Client: The target is a DUF6924 domain-containing protein from Actinomycetes: MDRLPEGSGAVVIRTDFTDERAWDQLRTYMDSYAPEGLLVDVRTVDDPRNQGMTTGQLRSLVPDRAEYPYLAVADSGTFASHLAARDRTLLVVDLDEEGPGEVFRAVASSLAEIDANLSLANTDFGDYVEGVGHDGVYRGLEGM

The starting nanobody, numbered sequentially: EVQLVESGGGLVQAGGSLRLSCVASGIILSYSTNAWYRQPPGNERDWVATINRKKTFYADSVKGRFTVSRDNAKNTLYLQMNSLEPEDTATYYCWDNRDDIWGQGTLVTVSS

This is the structural model for those sequences.
């Protein structure tokens, strides 16, 4: 019950339950990735027991870190502003066991790109960390 | 469990300097993006400066006067404020991009 799904693909874990409408809009947006020909099948974990979990606590839900090179988290920052779903931010957490536990924040519209590059090891996690703008958010080329 | 605690605010004459500190516990600042924001009396919270690994960014109104830095050994974010102007009067907040975490703020008052 408390463990993440087995298998592959992107996982978005919800840790803030204050705005159900925004969450439903974000989930609906992310469900459109596969129908639009994107290669990312996003799974969501919508368990109220995860309310307010830290990144350290979330790492304990991972059954095998090798299957998840990163976690995406819909946290209080995701819902802090009134934004369209594509522009809401997710916290992206590095799951490299040997790494320092770096994070970066990214707009939901960039998740498919991030998943593809990190899953194929095409891009180092640190390159994304360095790619955020002044507000701490990675927006890819579309946000430039 | 996670805390950001700002200090170093106070009353200073125009043209003076202050250094603000933000000590973090429960997280490691250098693994994320950190920023200073300020809220002038009766106004909205405004972005001031950001540090991310090797990069720093500044609002136009503070460029050349303010410097953001981190001391990773002390897990502390700094804002060096020089050539202060009355318009810099505000409560200054430390921020970390994990879960939109904020400190309690430290008041800076710049008198003419």
């Amino acid at each position: 019950m408390d463990r993440l799904p087995e298998g592959s693909g992107a996982v978005v874990i919800r840790t803030d339950f204050t705005d159900e409408r925004a969450w439903d809009q974000l989930r609906t947006y992310m469900d459109s990735y596969a129908p639009e020909g994107l290669l990312v099948d996003v799974r969501t974990v919508d368990d109220p027991r995860n309310q307010g979990m830290t990144t350290g606590q979330l790492r304990s839900l991972v059954p095998d870190r090798a299957e998840y090179p990163y976690l995406a988290v819909a946290d209080s920052g995701t819902f802090a502003s009134h934004l369209a779903a594509r522009d809401r931010t997710l916290l992206v957490v590095d799951l490299d066991e040997e790494g320092p536990g770096e994070v970066f924040r990214a707009v939901a519209s960039s998740l498919a790109e991030i998943d593809a590059n990190l899953s194929l090891a095409n891009t180092d996690f640190g390159d994304y960390v360095e790619g955020v703008g002044h507000d701490g958010v990675y927006r890819g080329l579309e946000g430039m | 469990e996670v805390q950001l605690v700002e200090s170093g605010g106070g009353l200073v004459q125009a043209g003076g300097s202050l250094r603000l500190s933000c000590v973090a516990s429960g997280i490691i600042l250098s693994y994320s993006t950190n920023a200073w924001y300020r809220q002038p009396p009766g106004n909205e919270r405004d972005w001031v400066a950001t540090i991310n690994r090797k990069k720093t960014f500044y609002a136009d109104s503070v460029k050349g006067r303010f410097t953001v830095s981190r001391d990773n050994a002390k897990n502390t974010l700094y804002l060096q404020m020089n050539s202060l102007e009355p318009e810099d009067t505000a409560t200054y907040y430390c921020w970390d991009n994990r879960d939109d975490i904020w400190g309690q703020g430290t008041l800076v008052t710049v008198s003419s």

Consultant: All structures and outcomes here are computed, with each swap judged by a model's rating of the interface rather than by measurement.

Client: What do Asn52Tyr and Arg98Trp do to the nanobody?

Consultant: Predicted affinity is much lower. In the starting design, our reference, CDR2's Asn52 hydrogen-bonds to the backbone of target Val129, and CDR3's Arg98 rests against target Val103. The rings may be too bulky, but the variant has no reliable placement to show it.

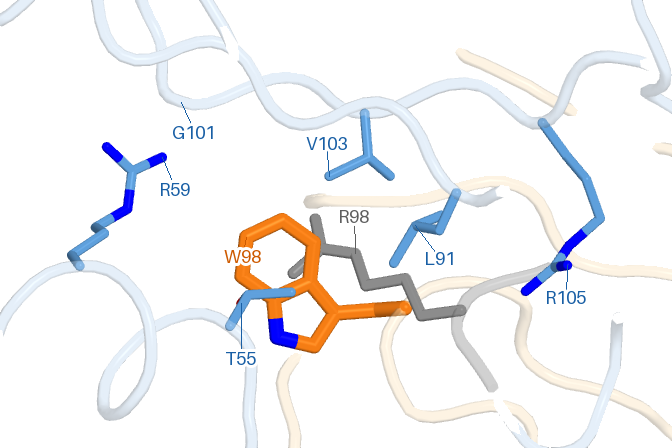
Arg98Trp near target Leu91, Val103 and Arg105, with the old side chain gray, the new orange and target residues blue. These views use one predicted model apiece and draw its polar contacts as dashes; the discussion ignores those that don't recur across predictions.

Client: And Ser32Trp with Thr33Tyr, in CDR1?

Consultant: They are predicted to diminish binding sharply. Ser32 only grazes target Val103, while Thr33 sits against target Gly136. The model cannot settle on a complex, perhaps because these small residues leave little room for rings.

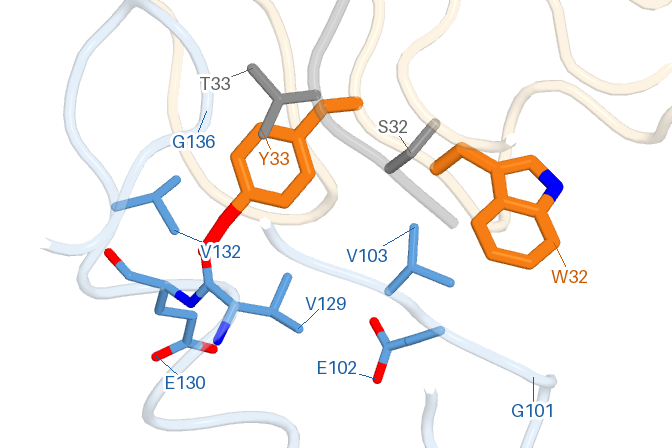
Ser32Trp and Thr33Tyr near target Val103, Val129 and Gly136.

Client: What about Arg53Met and Phe57Asn, in CDR2?

Consultant: That pair is far inferior by the score. Arg53 forms salt bridges with target Glu102 and Glu130, and Phe57 lies against target His134. Removing both the charge and the ring leaves the docking uncertain, and either loss could be responsible.

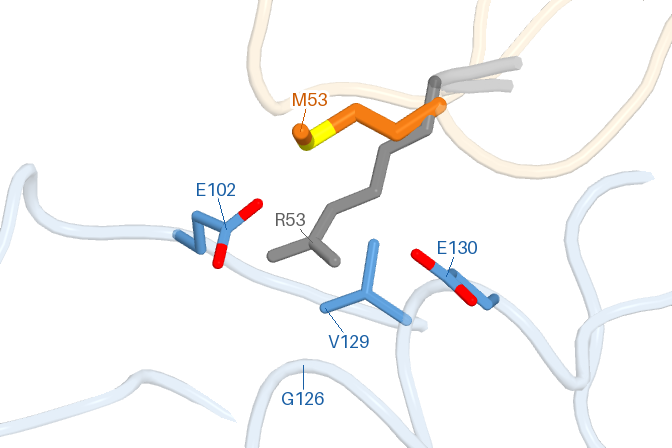
Arg53Met overlaid on the reference pose, near target Glu102 and Glu130.

Client: How do Tyr31Arg and Asp99Tyr fare?

Consultant: Predicted affinity is lower. Tyr31 touches target Pro100 and Glu102 and pairs backbone to backbone with Val103. Binder Asp99 hydrogen-bonds to target Ser76 and Asp75, despite sharing the latter's charge. No dependable new contacts emerge to separate the swaps' effects.

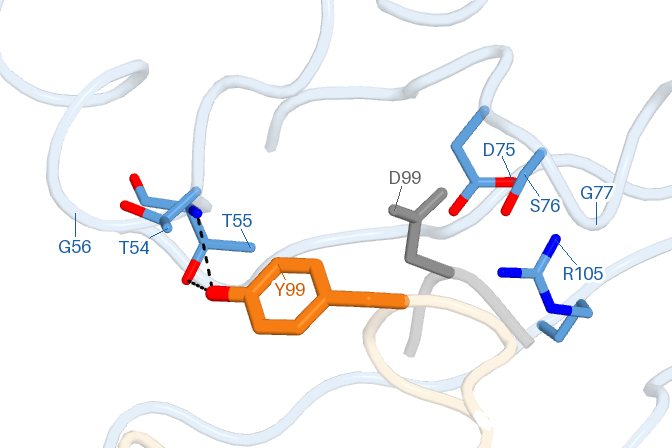
Asp99Tyr near target Asp75, Ser76 and Arg105.

Client: Suppose we make Asn52Asp and Arg98Ile.

Consultant: The variant is much inferior by the score, and its placement is unclear. Aspartate lacks the amide hydrogens Asn52 probably offers the backbone of target Val129, and brings negative charge near Glu130. Isoleucine's effect beside target Val103 is unresolved.

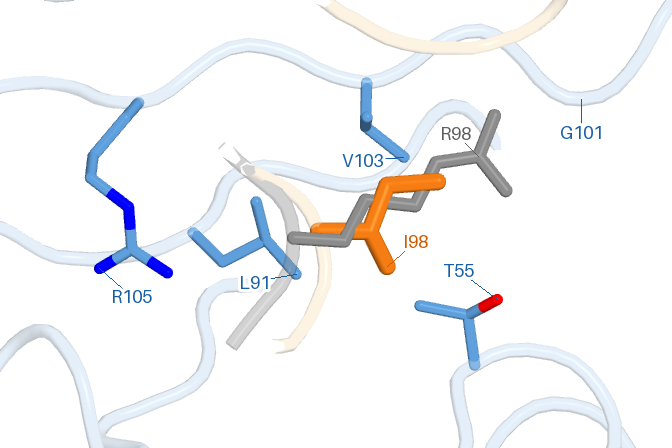
Arg98Ile near target Leu91 and Val103.

Client: Thr33Val with Phe57Ala?

Consultant: Predicted affinity falls steeply, leaving no trustworthy complex. Valine roughly preserves threonine's shape against target Gly136, whereas alanine removes the ring on target His134. I suspect the ring, though this round doesn't isolate it.

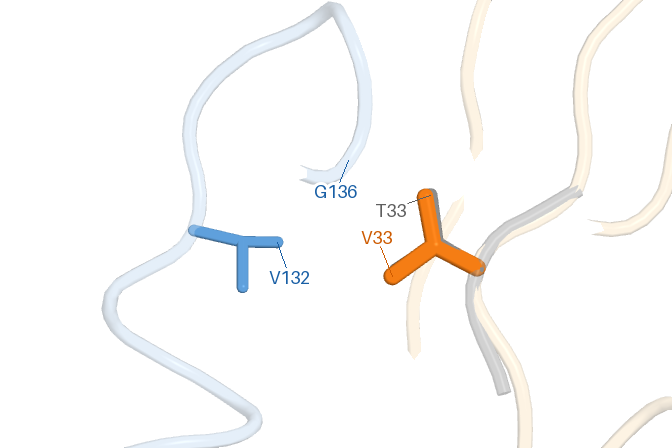
Thr33Val overlaid on the reference pose, near target Val132 and Gly136.

Client: What comes of Phe57Thr and Asn97Phe?

Consultant: They are predicted to diminish binding greatly. Asn97 bonds to target Arg105 through its backbone, which a bulky side chain might displace. Threonine also offers target His134 less surface than phenylalanine. Both are inferences, since the pose is uncertain.

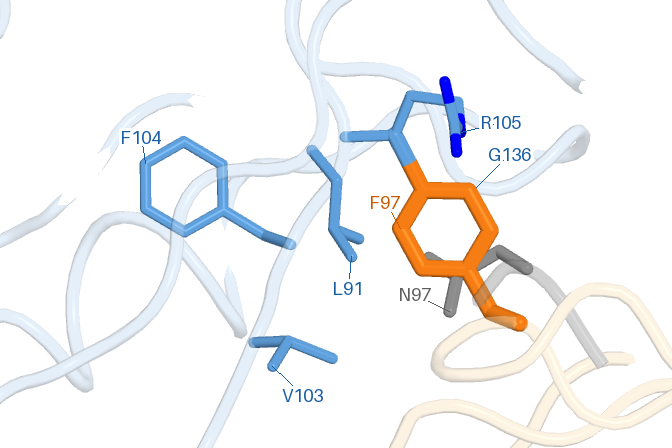
Asn97Phe near target Val103, Arg105 and Gly136.

Client: And Arg53Thr with Asp99Ser?

Consultant: Predicted affinity is far lower. Threonine cannot replace the salt bridges to target Glu102 and Glu130, and serine may not reproduce aspartate's bonds to target Ser76. The model finds no convincing arrangement.

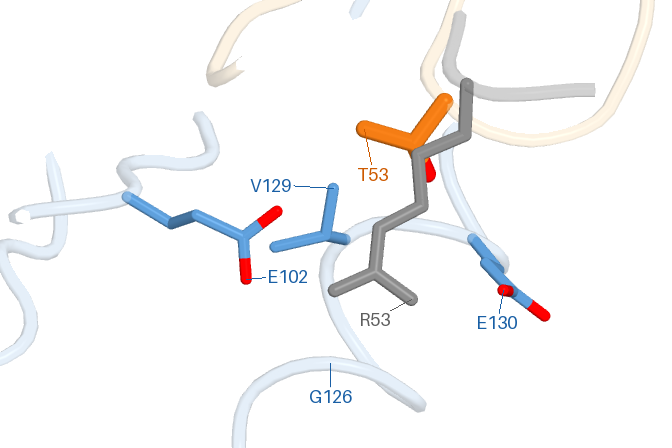
Arg53Thr overlaid on the reference pose, near target Glu102 and Glu130.

Client: How about Thr33Ile and Arg98Lys?

Consultant: The score is essentially unchanged, so the reference stays. Ile33 leans on target Val129 instead of Gly136. Lys98 keeps the contact with target Val103 and adds a hydrogen bond to Gly101's backbone. Binder Asn97 gains a bond to Val103's backbone while Tyr31 loses its own, so gains and losses may cancel.

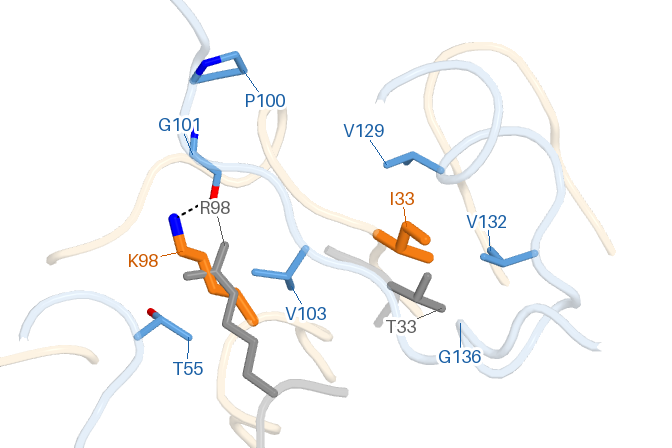
Thr33Ile and Arg98Lys near target Gly101, Val103 and Val129.

Client: Lys55Asn and Phe57Pro?

Consultant: These are far inferior by the score, with no credible docking. Lys55 hydrogen-bonds to the backbone of target Glu130, which asparagine may not reach. Proline removes the aromatic contact with target His134 and could distort the binder's backbone.

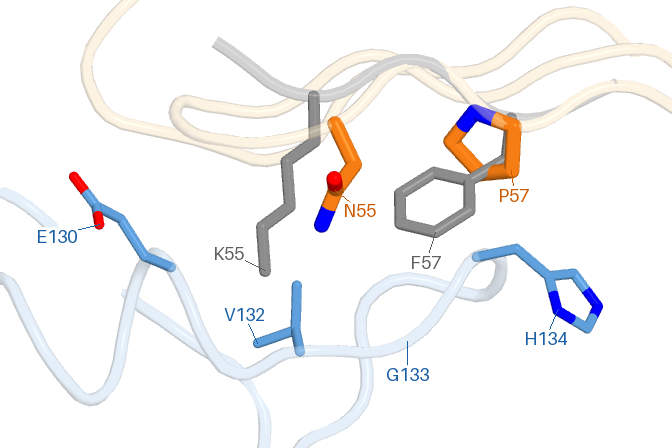
Lys55Asn and Phe57Pro overlaid on the reference pose, near target Glu130 and His134.

Client: What happens with Asn52Glu and Asp99Gln?

Consultant: Predicted affinity drops heavily. Glu52, like Asp52, puts an acid where an amide bonded to target Val129. Gln99 removes the like charge beside target Asp75, but any benefit is hidden, and the new contacts are unknown.

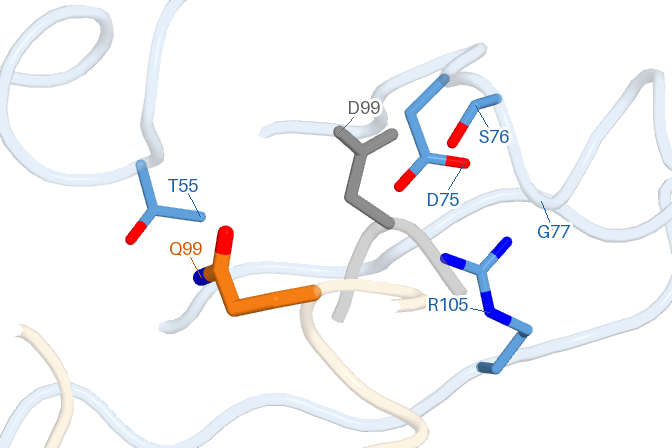
Asp99Gln overlaid on the reference pose, near target Asp75 and Ser76.

Client: And Asp99Tyr with Asp100Trp?

Consultant: The pair is predicted to diminish binding. Binder Asp100 only brushes target Ser76, Gly77, Ala80 and Arg105, and the rings establish no reliable fit there. Both variants carrying Tyr99 lose ground, which casts suspicion on it without isolating it.

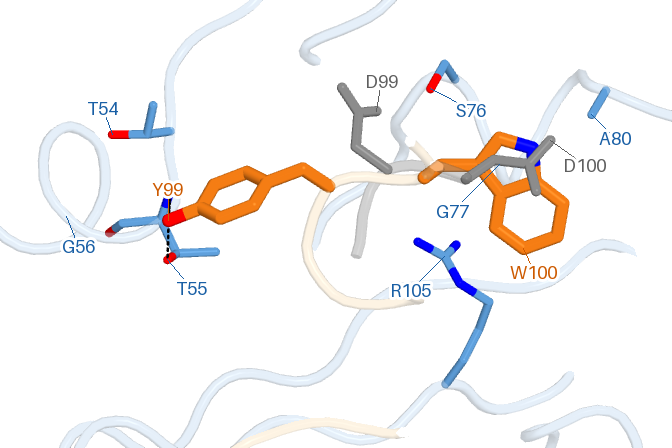
Asp99Tyr and Asp100Trp near target Ser76, Gly77 and Arg105.

Client: What do Phe57Trp and Asp99Glu give?

Consultant: Predicted affinity is much higher, and this becomes the reference. Where phenylalanine touched only target His134, Trp57 also covers Val132 and Gly133, suggesting this loop suits a broad ring. Glu99 stays beside target Asp75 and keeps a backbone bond to Ser76, but loses aspartate's other hydrogen bonds. Binder Lys54 takes over from Arg53 against target Gly126 and Val129. Tryptophan is the likelier contributor, though the swaps come together.

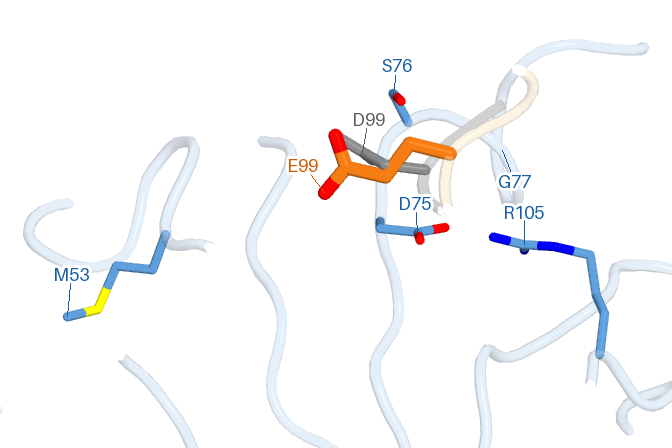
Asp99Glu near target Asp75, Ser76 and Arg105.

Client: On that reference, Tyr31Arg and Arg98Glu?

Consultant: They are predicted to boost binding, so both carry forward. Arg31 gives up tyrosine's contact with target Pro100 and keeps the backbone pairing with Val103, adding hydrogen bonds to Thr55 and Gly101's backbone. Glu98 retains the contact with target Leu91 and the backbone bond to Arg105 that Arg98 has in the reference, and gains Val103 and a hydrogen bond to Thr55. Arg31 fared worse alongside Tyr99, so its value may depend on its partners.

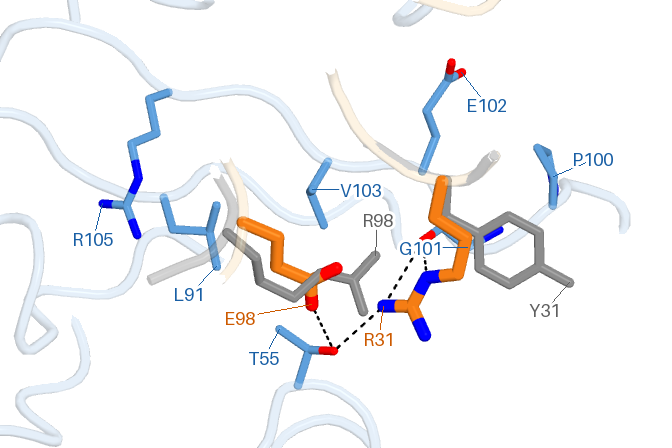
Tyr31Arg and Arg98Glu near target Thr55, Gly101 and Val103.

Client: Then Arg53Lys and Glu98Arg?

Consultant: Against the new reference, they are far inferior by the score, and the pose becomes doubtful. Lysine keeps the charge but may not match Arg53's salt bridge to target Glu102. Arg98 was tolerated earlier, yet now it replaces glutamate's bond to target Thr55 and might repel binder Arg31.

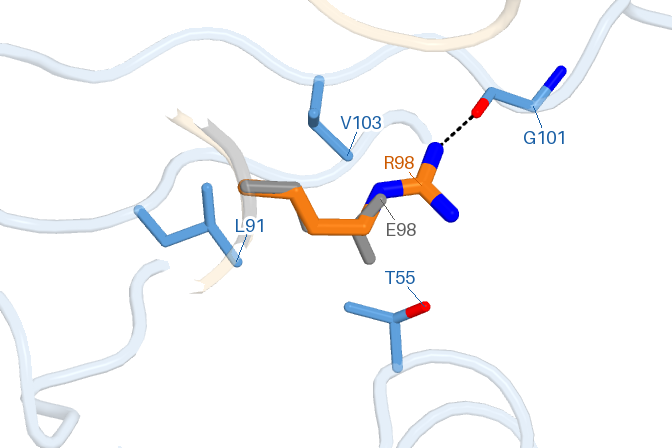
Glu98Arg near target Thr55, Leu91 and Val103.

Client: And Ser32Ala with Asn34Ser?

Consultant: Predicted affinity is much lower. Position 32 still just skims target Val103, and position 34 has no consistent target contact before or after. Binder Glu98 loses target Leu91, while Lys55 and Asp100 make small gains. The contacts don't explain so large a drop.

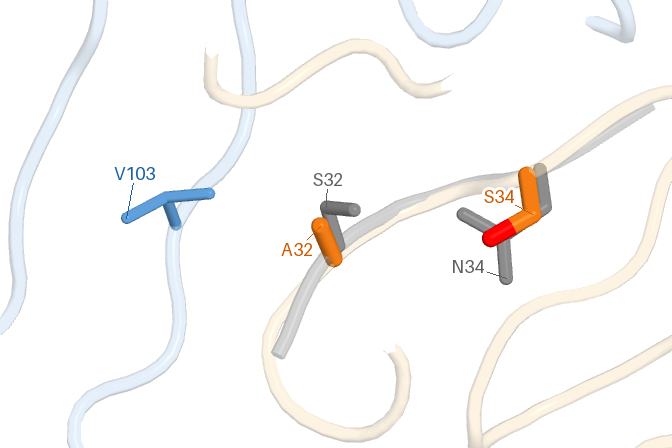
Ser32Ala and Asn34Ser near target Val103.

Client: Which design comes out best?

Consultant: The one carrying Tyr31Arg, Phe57Trp, Arg98Glu and Asp99Glu, with a confidently modelled interface and predicted affinity far above the start: EVQLVESGGGLVQAGGSLRLSCVASGIILSRSTNAWYRQPPGNERDWVATINRKKTWYADSVKGRFTVSRDNAKNTLYLQMNSLEPEDTATYYCWDNEEDIWGQGTLVTVSS

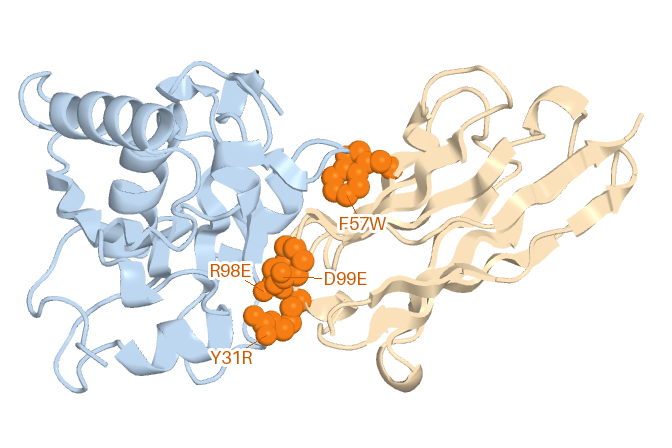
The final complex, target pale blue and binder pale orange, with changed side chains as orange spheres.

Client: So what does this target want from a binder?

Consultant: The predictions favor a broad aromatic at binder position 57 over target Val132 to His134, with binder Trp47 and Thr50 also against His134. They favor Asn52 bonding to target Val129's backbone, Arg53 paired with target Glu102, and lysines at 54 and 55 along the helix bearing target Glu130. Binder Arg31 and Glu98 do well together, bonding to target Thr55, while the backbones of 31, 97 and 98 engage target Val103 and Arg105.

With the caveat that every swap was tested in a pair, the predictions argue against shrinking 57, replacing Asn52 or Arg53, putting rings at 32, 33 or 97 to 100, and changing Ser32 and Asn34 together, however little they touch the target.